# A helical minibinder at the surface of a DUF2019 protein

The target, a DUF2019 domain-containing protein from Gammaproteobacteria: MAISEGDWNKFKELRKIALERFHLGVLSNAKSVSENEALSPVNRYRTLCRLVMGRDKDIVRIFDGFSRSWALDSLALMVAHDLLTDTELEVLSEGARDAISYAVRQPYEINWVDLPESAP

The starting minibinder, 91 residues long: SLKKLYKFRFLALKKLFEVEDQIDDFPDEVREEAGEAFDRLVDAFDDVLEAETVEEAKRLARANASRIREALGDFFGDQLEEFDKLIRLLD

The predicted pose of the binder on its target:
Amino acid sequence: MAISEGDWNKFKELRKIALERFHLGVLSNAKSVSENEALSPVNRYRTLCRLVMGRDKDIVRIFDGFSRSWALDSLALMVAHDLLTDTELEVLSEGARDAISYAVRQPYEINWVDLPESAP
Amino acid sequence: SLKKLYKFRFLALKKLFEVEDQIDDFPDEVREEAGEAFDRLVDAFDDVLEAETVEEAKRLARANASRIREALGDFFGDQLEEFDKLIRLLD
């Protein structure tokens, strides 16, 4: 189904909001990783590498589909990563909201590395 | 329905992302071949994911079934059942 012109214009605005939150979330998580003194410096470093590399893949997966044909899929991914609120989605038509209503929110978590210090 | 179609597309994309992530776990000497197999898997799914109706997606998934199975073969064979489940969502 082709996205309406109105929904396309709202998608472009929602995408800007979600992208900013994506970056702020990465920076917030990086701060938490750096400050976690329960982990060795090497495991904090390993966790930070895992974090940045994983989010670098995700930014492409969520945001690079900048087209009318993939806009609803991108919106569903933004919702699934908790980057847009239900209130913000109200700017979209009922049809667009219904089409992405299957998306279940799963906010990002830090995947901590806790390996022996001698591991690479 | 349109909701069913977009749910299928979302779950298919998520599964493809998971398979792509597995490429990093292969030894260096076969990683390029695993990447090429993944590219063929994406190619076999491309028109299915762009289908505009559930009926069209079903038809294309059936038409591409052997290509999907072959692309999964050498490197992603443990995913065969998961892809079968995914396609059955269109039923």

The site is mostly helical, and the binder lays its first helix across it. At one end, binder Leu2 meets target Met1, and binder Tyr6 sits among target Leu72, Asp73, Ala99 and Tyr102. Midway, binder Arg9 pairs with target Asp73. At the other end, binder Glu20, Asp21 and Asp24 face target Lys57 and Arg61.

All structures and effects on binding here are computed, so they are plausible estimates and not measurements. Each variant is built on the best design so far, called the reference, and compared with it. Residues belong to the binder unless marked as the target's.

## The basic patch and target Met1

The first variant has alanine in place of Asp21, methionine in place of Leu49 and phenylalanine in place of Glu52. Asp21 forms salt bridges with target Lys57 and Arg61, while Leu49 grazes target Trp70 and Glu52, in a loop, grazes target Met1. The variant ranks far lower, and no reliable complex emerges. The missing carboxylate is the likeliest cause, though the other edits may contribute.

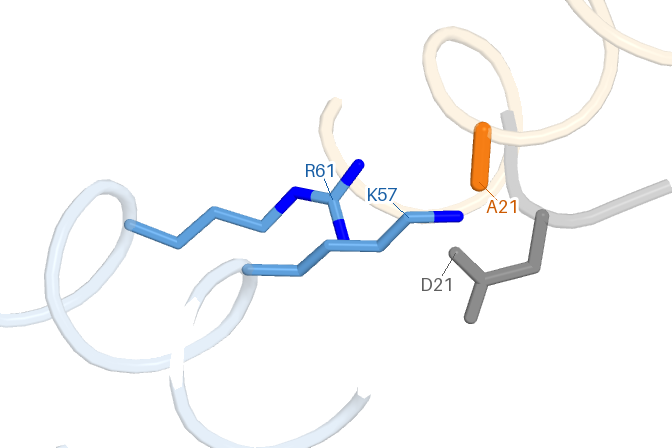
Alanine in place of Asp21 near target Lys57 and Arg61, with the old side chain gray, the new one orange and target residues blue. Throughout, dashed lines are the polar contacts of just the one model drawn; some don't hold up in repeat predictions, and the text doesn't count them.

Next come phenylalanine in place of Leu2, which rests on target Met1, and proline in place of Glu50, a second-helix residue that brushes target Trp70. The pair is predicted to be tolerated, with no clear gain, and the reference stays. Phe2 still meets target Met1, while Pro50 makes no lasting contact. One hydrophobic side chain can apparently stand in for another at position 2.

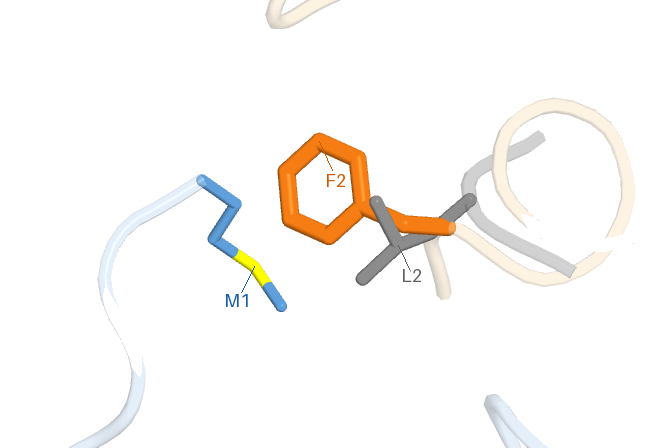
Phenylalanine in place of Leu2, beside target Met1.

## Around target Met1 and Asp73

Phenylalanine in place of Tyr6 is combined with asparagine in place of Glu50, beside target Trp70. Tyr6 both lies against target Tyr102 and hydrogen-bonds to it through its own backbone. Predicted affinity falls. Phe6 keeps its other neighbours and adds target Met1, but loses both links to target Tyr102. That loss may outweigh a new salt bridge from Lys3 to target Asp98. Asn50 still only grazes the target.

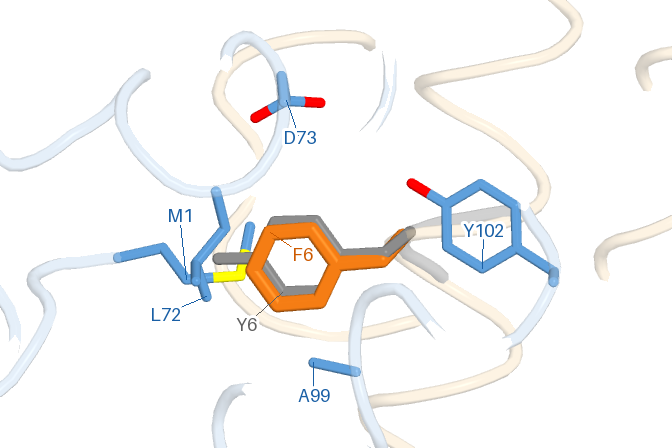
Phenylalanine in place of Tyr6, among target Met1, Leu72, Asp73, Ala99 and Tyr102.

Arginine in place of Leu2 changes the partner of target Met1. This variant ranks lower. Arg2 merely brushes target Ala2, and Tyr6 loses its packing against target Asp73. A charged side chain is probably a poor match for the nonpolar methionine.

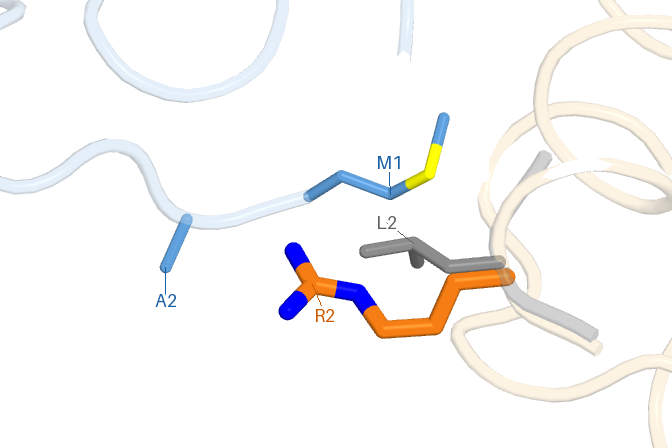
Arginine in place of Leu2, near target Met1 and Ala2.

Glutamate in place of Arg9 alters a residue that pairs with target Asp73, leans on target Trp70 and hydrogen-bonds to the backbone of target Ser69. Predicted affinity falls steeply, and the binder has no dependable placement. The reversal likely turns attraction to the aspartate into repulsion.

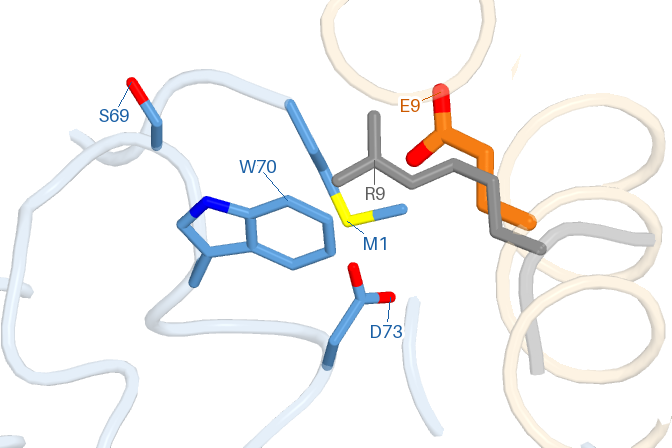
Glutamate in place of Arg9, with target Met1, Ser69, Trp70 and Asp73.

## The supporting helices and the middle of the site

Arginine in place of Asp39 changes a second-helix position with no persistent target contact. The variant ranks higher and becomes the reference, so Arg39 is carried forward. The arginine makes no lasting contact either, which leaves the gain unexplained by the interface.

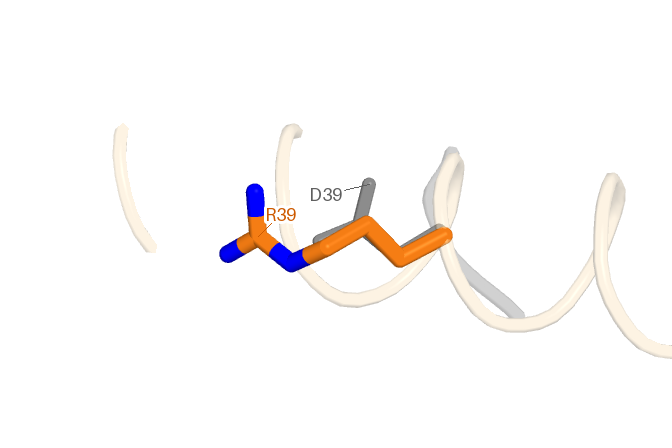
Arginine in place of Asp39, with no target residue close enough to draw.

Threonine in place of Tyr6 and valine in place of Asp21 alter the packing around target Tyr102 and the salt bridges to target Lys57 and Arg61. Together they are predicted to be severely damaging, with no credible bound arrangement. Shorter reach, lost charge and the modest helix propensity of β-branched residues could all contribute.

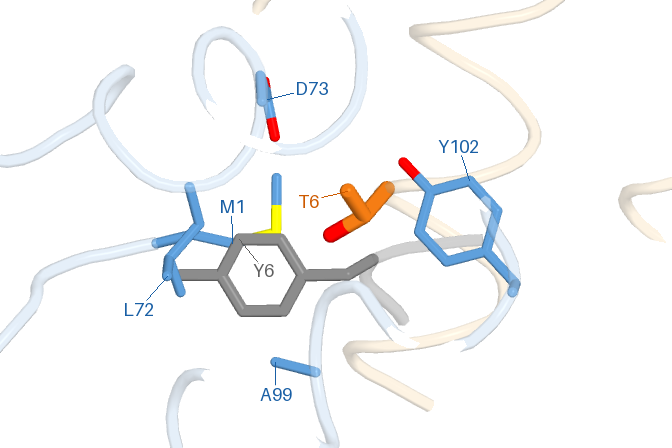
Threonine in place of Tyr6, among target Met1, Leu72, Asp73, Ala99 and Tyr102.

Leucine in place of Phe10 removes a ring that contacts target Ala76, Leu77, Ala80 and Tyr102. The design ranks lower. Leu10 touches target Ala76, Leu77 and Ala103, and Phe17 gains target Leu77, but Lys3, Tyr6 and Arg9 lose hydrogen bonds to the target. The branched side chain may seat the whole helix differently.

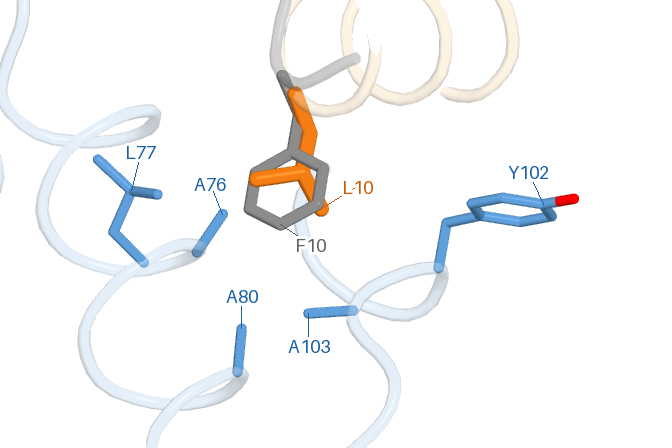
Leucine in place of Phe10, with target Ala76, Leu77, Ala80, Tyr102 and Ala103.

On the third helix, arginine in place of Lys85 changes a residue that does not engage the target. Predicted affinity holds about level, and the edit is not kept. Arg85 also stays clear, although Leu49 loses its packing against target Trp70. Conserving a charge outside the interface presumably matters little.

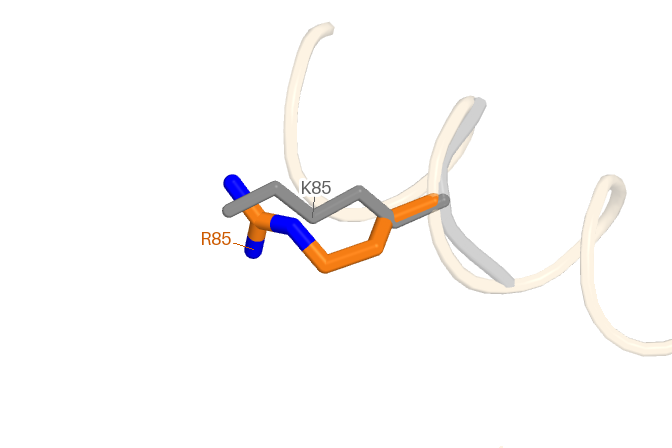
Arginine in place of Lys85, with no target residue near enough to show.

Glycine in place of Phe10 and glycine in place of Leu49 remove the ring beside target Leu77 and Tyr102 and the side chain resting on target Trp70. Predicted affinity rises, and both glycines join the reference. Gly10 only skims target Tyr102, and Gly49 has no stable partner. Lys3 also loses its hydrogen bond to target Ser101, and Arg9 its packing against target Trp70. These losses do not explain the gain, and neither edit can be credited alone.

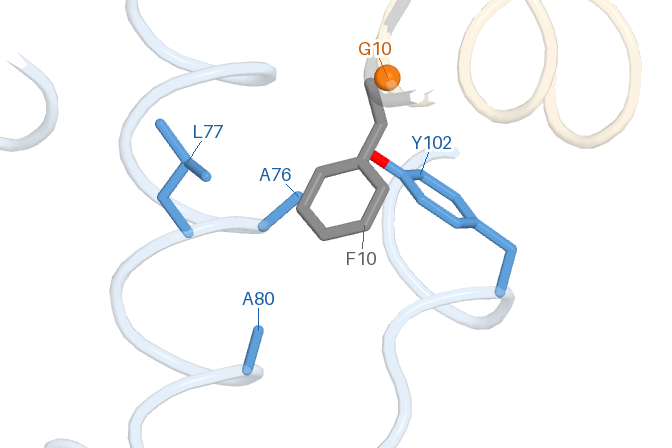
Glycine in place of Phe10, with target Ala76, Leu77, Ala80 and Tyr102.

## Around target Tyr102 and Trp70

One variant combines isoleucine in place of Leu2, valine in place of Lys7 and tyrosine in place of Phe17. In the reference, Leu2 touches target Met1 and Ala99, Lys7 lies on target Tyr102, and Phe17 meets target Arg61 through packing and a hydrogen bond from its own backbone. The combination ranks far lower. Ile2 keeps only target Met1, Val7 retains target Tyr102, and Tyr17 lies against target Arg61 and bonds to its backbone. Lys3's packing and Tyr6's hydrogen bond with target Tyr102 disappear, suggesting that the start of the helix fits less well.

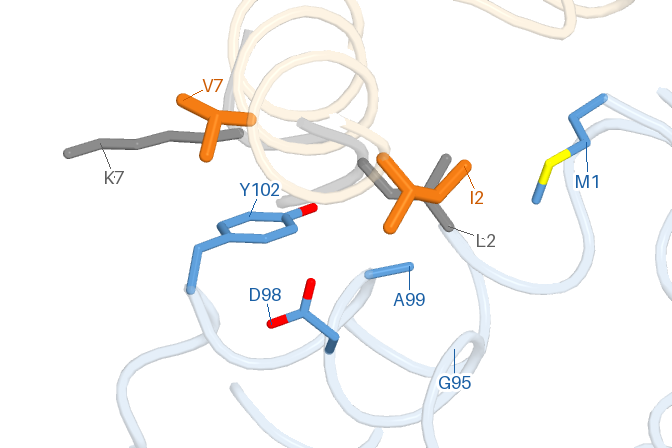
Isoleucine in place of Leu2 and valine in place of Lys7, near target Met1, Gly95, Asp98, Ala99 and Tyr102.

Arginine in place of Lys7 comes with leucine in place of Gly49 and aspartate in place of Glu50. Of the old residues, only Lys7 has a regular partner, target Tyr102. The set is predicted to be damaging. Arg7 keeps that partner, Leu49 rests on target Trp70 and Asp50 grazes it. However, Lys3 and Tyr6 both lose hold of target Tyr102, which may cost more than the added packing returns.

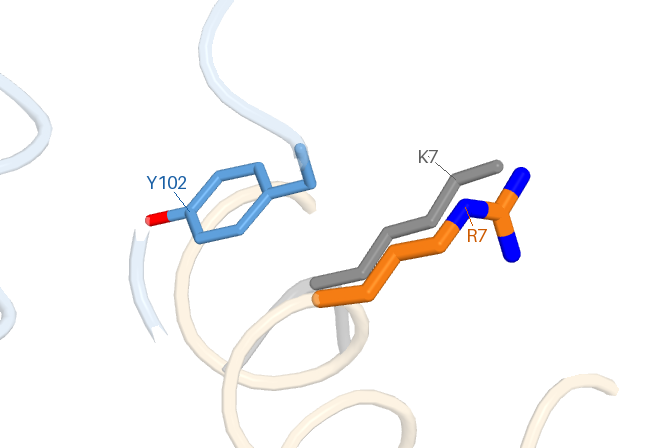
Arginine in place of Lys7, beside target Tyr102.

## The two ends of the contact helix

Tyrosine in place of Lys3 accompanies glutamate in place of Phe17 and alanine in place of Glu20. Lys3 lies against target Asp98 and Tyr102, while Phe17 and Glu20 both engage target Arg61. Predicted affinity falls sharply, and no trustworthy complex is found. A new acid at position 17 apparently cannot make up for the combined changes, which take away both the ring and a salt-bridge partner of that arginine.

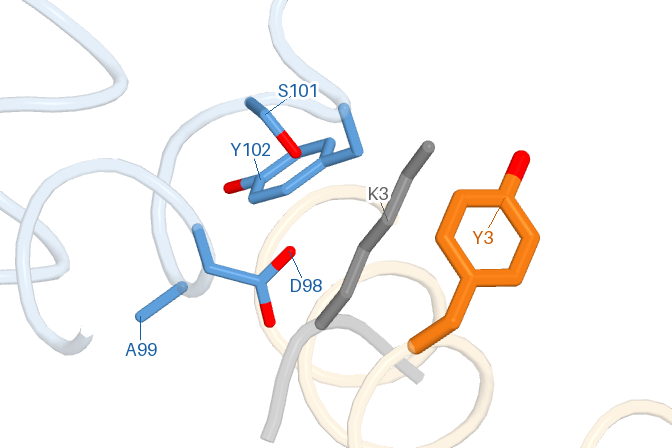
Tyrosine in place of Lys3, overlaid on the reference pose with target Asp98, Ala99, Ser101 and Tyr102.

Tryptophan in place of Phe17 and phenylalanine in place of Asp21 alter the ring on target Arg61 and the acid bridging target Lys57 and Arg61. The variant ranks far lower, its docking uncertain. Aromatic bulk probably cannot replace charge pairing here, and crowding may add to the cost.

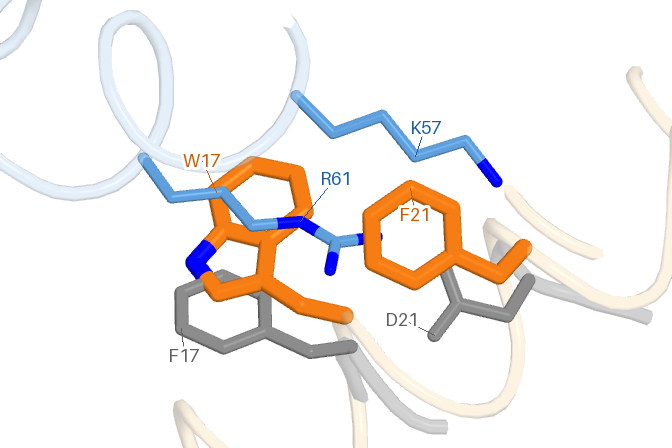
Tryptophan in place of Phe17 and phenylalanine in place of Asp21, overlaid on the reference pose with target Lys57 and Arg61.

Lysine in place of Leu2 changes the contact with target Met1 and Ala99, while alanine in place of Glu20 changes a salt-bridge partner of target Arg61. The pair is predicted to be highly damaging and yields no convincing bound structure. Both ends of the helix plausibly suffer, one gaining a charge against nonpolar neighbours and the other losing a matched charge.

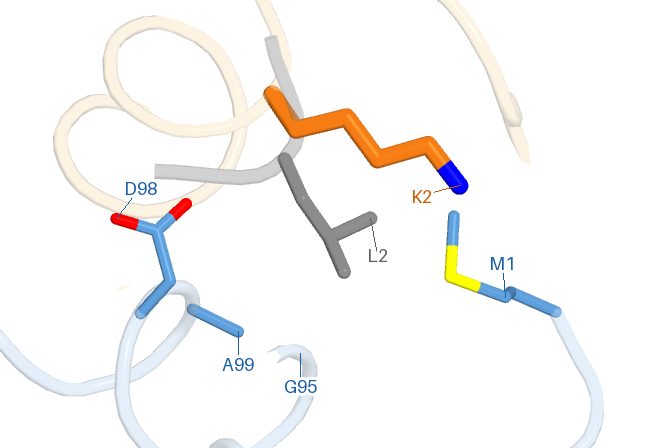
Lysine in place of Leu2, overlaid on the reference pose with target Met1, Gly95, Asp98 and Ala99.

## The surface around target Leu72 and Ala99

Glutamine in place of Tyr6 is joined by tyrosine in place of Phe17 and proline in place of Asp21. Tyr6 contacts target Met1, Leu72, Asp73, Ala99 and Tyr102, and the other two engage the basic patch. The design ranks far lower, with no well-defined binding mode. Glutamine may be too polar for its surroundings, and proline removes a charge and may distort the helix.

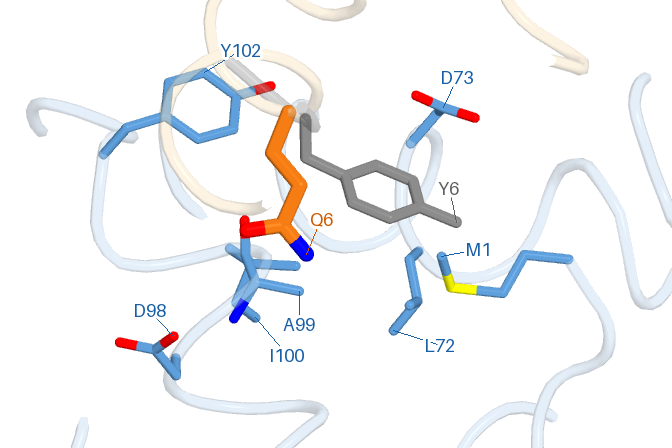
Glutamine in place of Tyr6, overlaid on the reference pose with target residues including Met1, Leu72, Asp73, Ala99 and Tyr102.

Methionine in place of Tyr6 is joined by arginine in place of Lys15 and phenylalanine in place of Gly49. Tyr6 has the neighbours just described, while Lys15 and Gly49 have no regular target partner. The set is predicted to be advantageous and becomes the reference. Met6 keeps all of tyrosine's packing partners, though not its backbone hydrogen bond. Phe49 settles against target Trp70, Arg15 stays free, and Lys3 trades packing against target Tyr102 for a hydrogen bond to target Ser101. Flexible nonpolar packing and the new aromatic contact may both help, but their contributions cannot be separated.

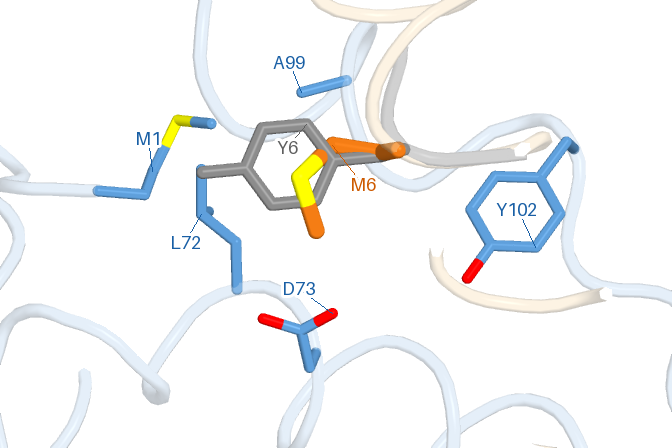
Methionine in place of Tyr6, among target Met1, Leu72, Asp73, Ala99 and Tyr102.

## The interface as a whole

The best design overall: SLKKLMKFRGLALKRLFEVEDQIDDFPDEVREEAGEAFRRLVDAFDDVFEAETVEEAKRLARANASRIREALGDFFGDQLEEFDKLIRLLD

It differs from the start by Met6, Gly10, Arg15, Arg39 and Phe49. It ranks far higher than the starting design, and its interface is predicted with confidence.

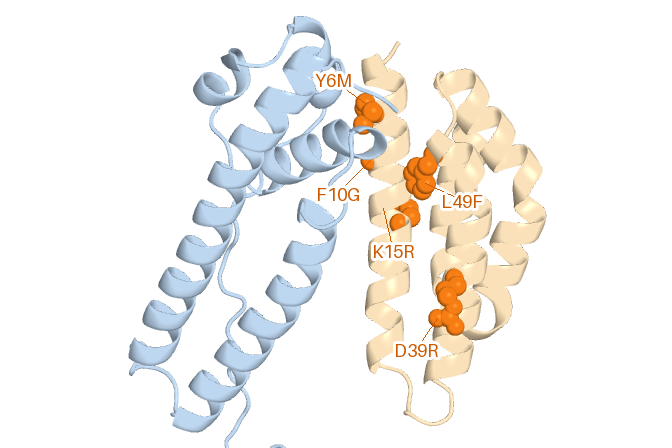
The whole final complex, with the target pale blue, the binder pale orange and side chains that differ from the start as orange spheres.

The predictions favor a helix that matches the target's charges: Arg9 against target Asp73, and Glu20, Asp21 and Asp24 against target Lys57 and Arg61. They also favor nonpolar packing, with leucine or phenylalanine at position 2 against target Met1, and a side chain at position 6 that reaches target Tyr102 as well as target Leu72 and Ala99. In the best design, Phe17 covers target Arg61 and Leu77, and Leu13 and Phe49 meet target Trp70. Position 10 need not be large, although leucine ranks below phenylalanine there, and arginine is favored over aspartate at position 39 despite making no lasting contact.

The predictions argue against reversing the charge of Arg9, putting a positive charge at position 2, or loosening the packing between position 6 and target Tyr102. They also favor keeping Glu20 and Asp21, since every variant lacking either ranks far lower, though always in the company of other edits.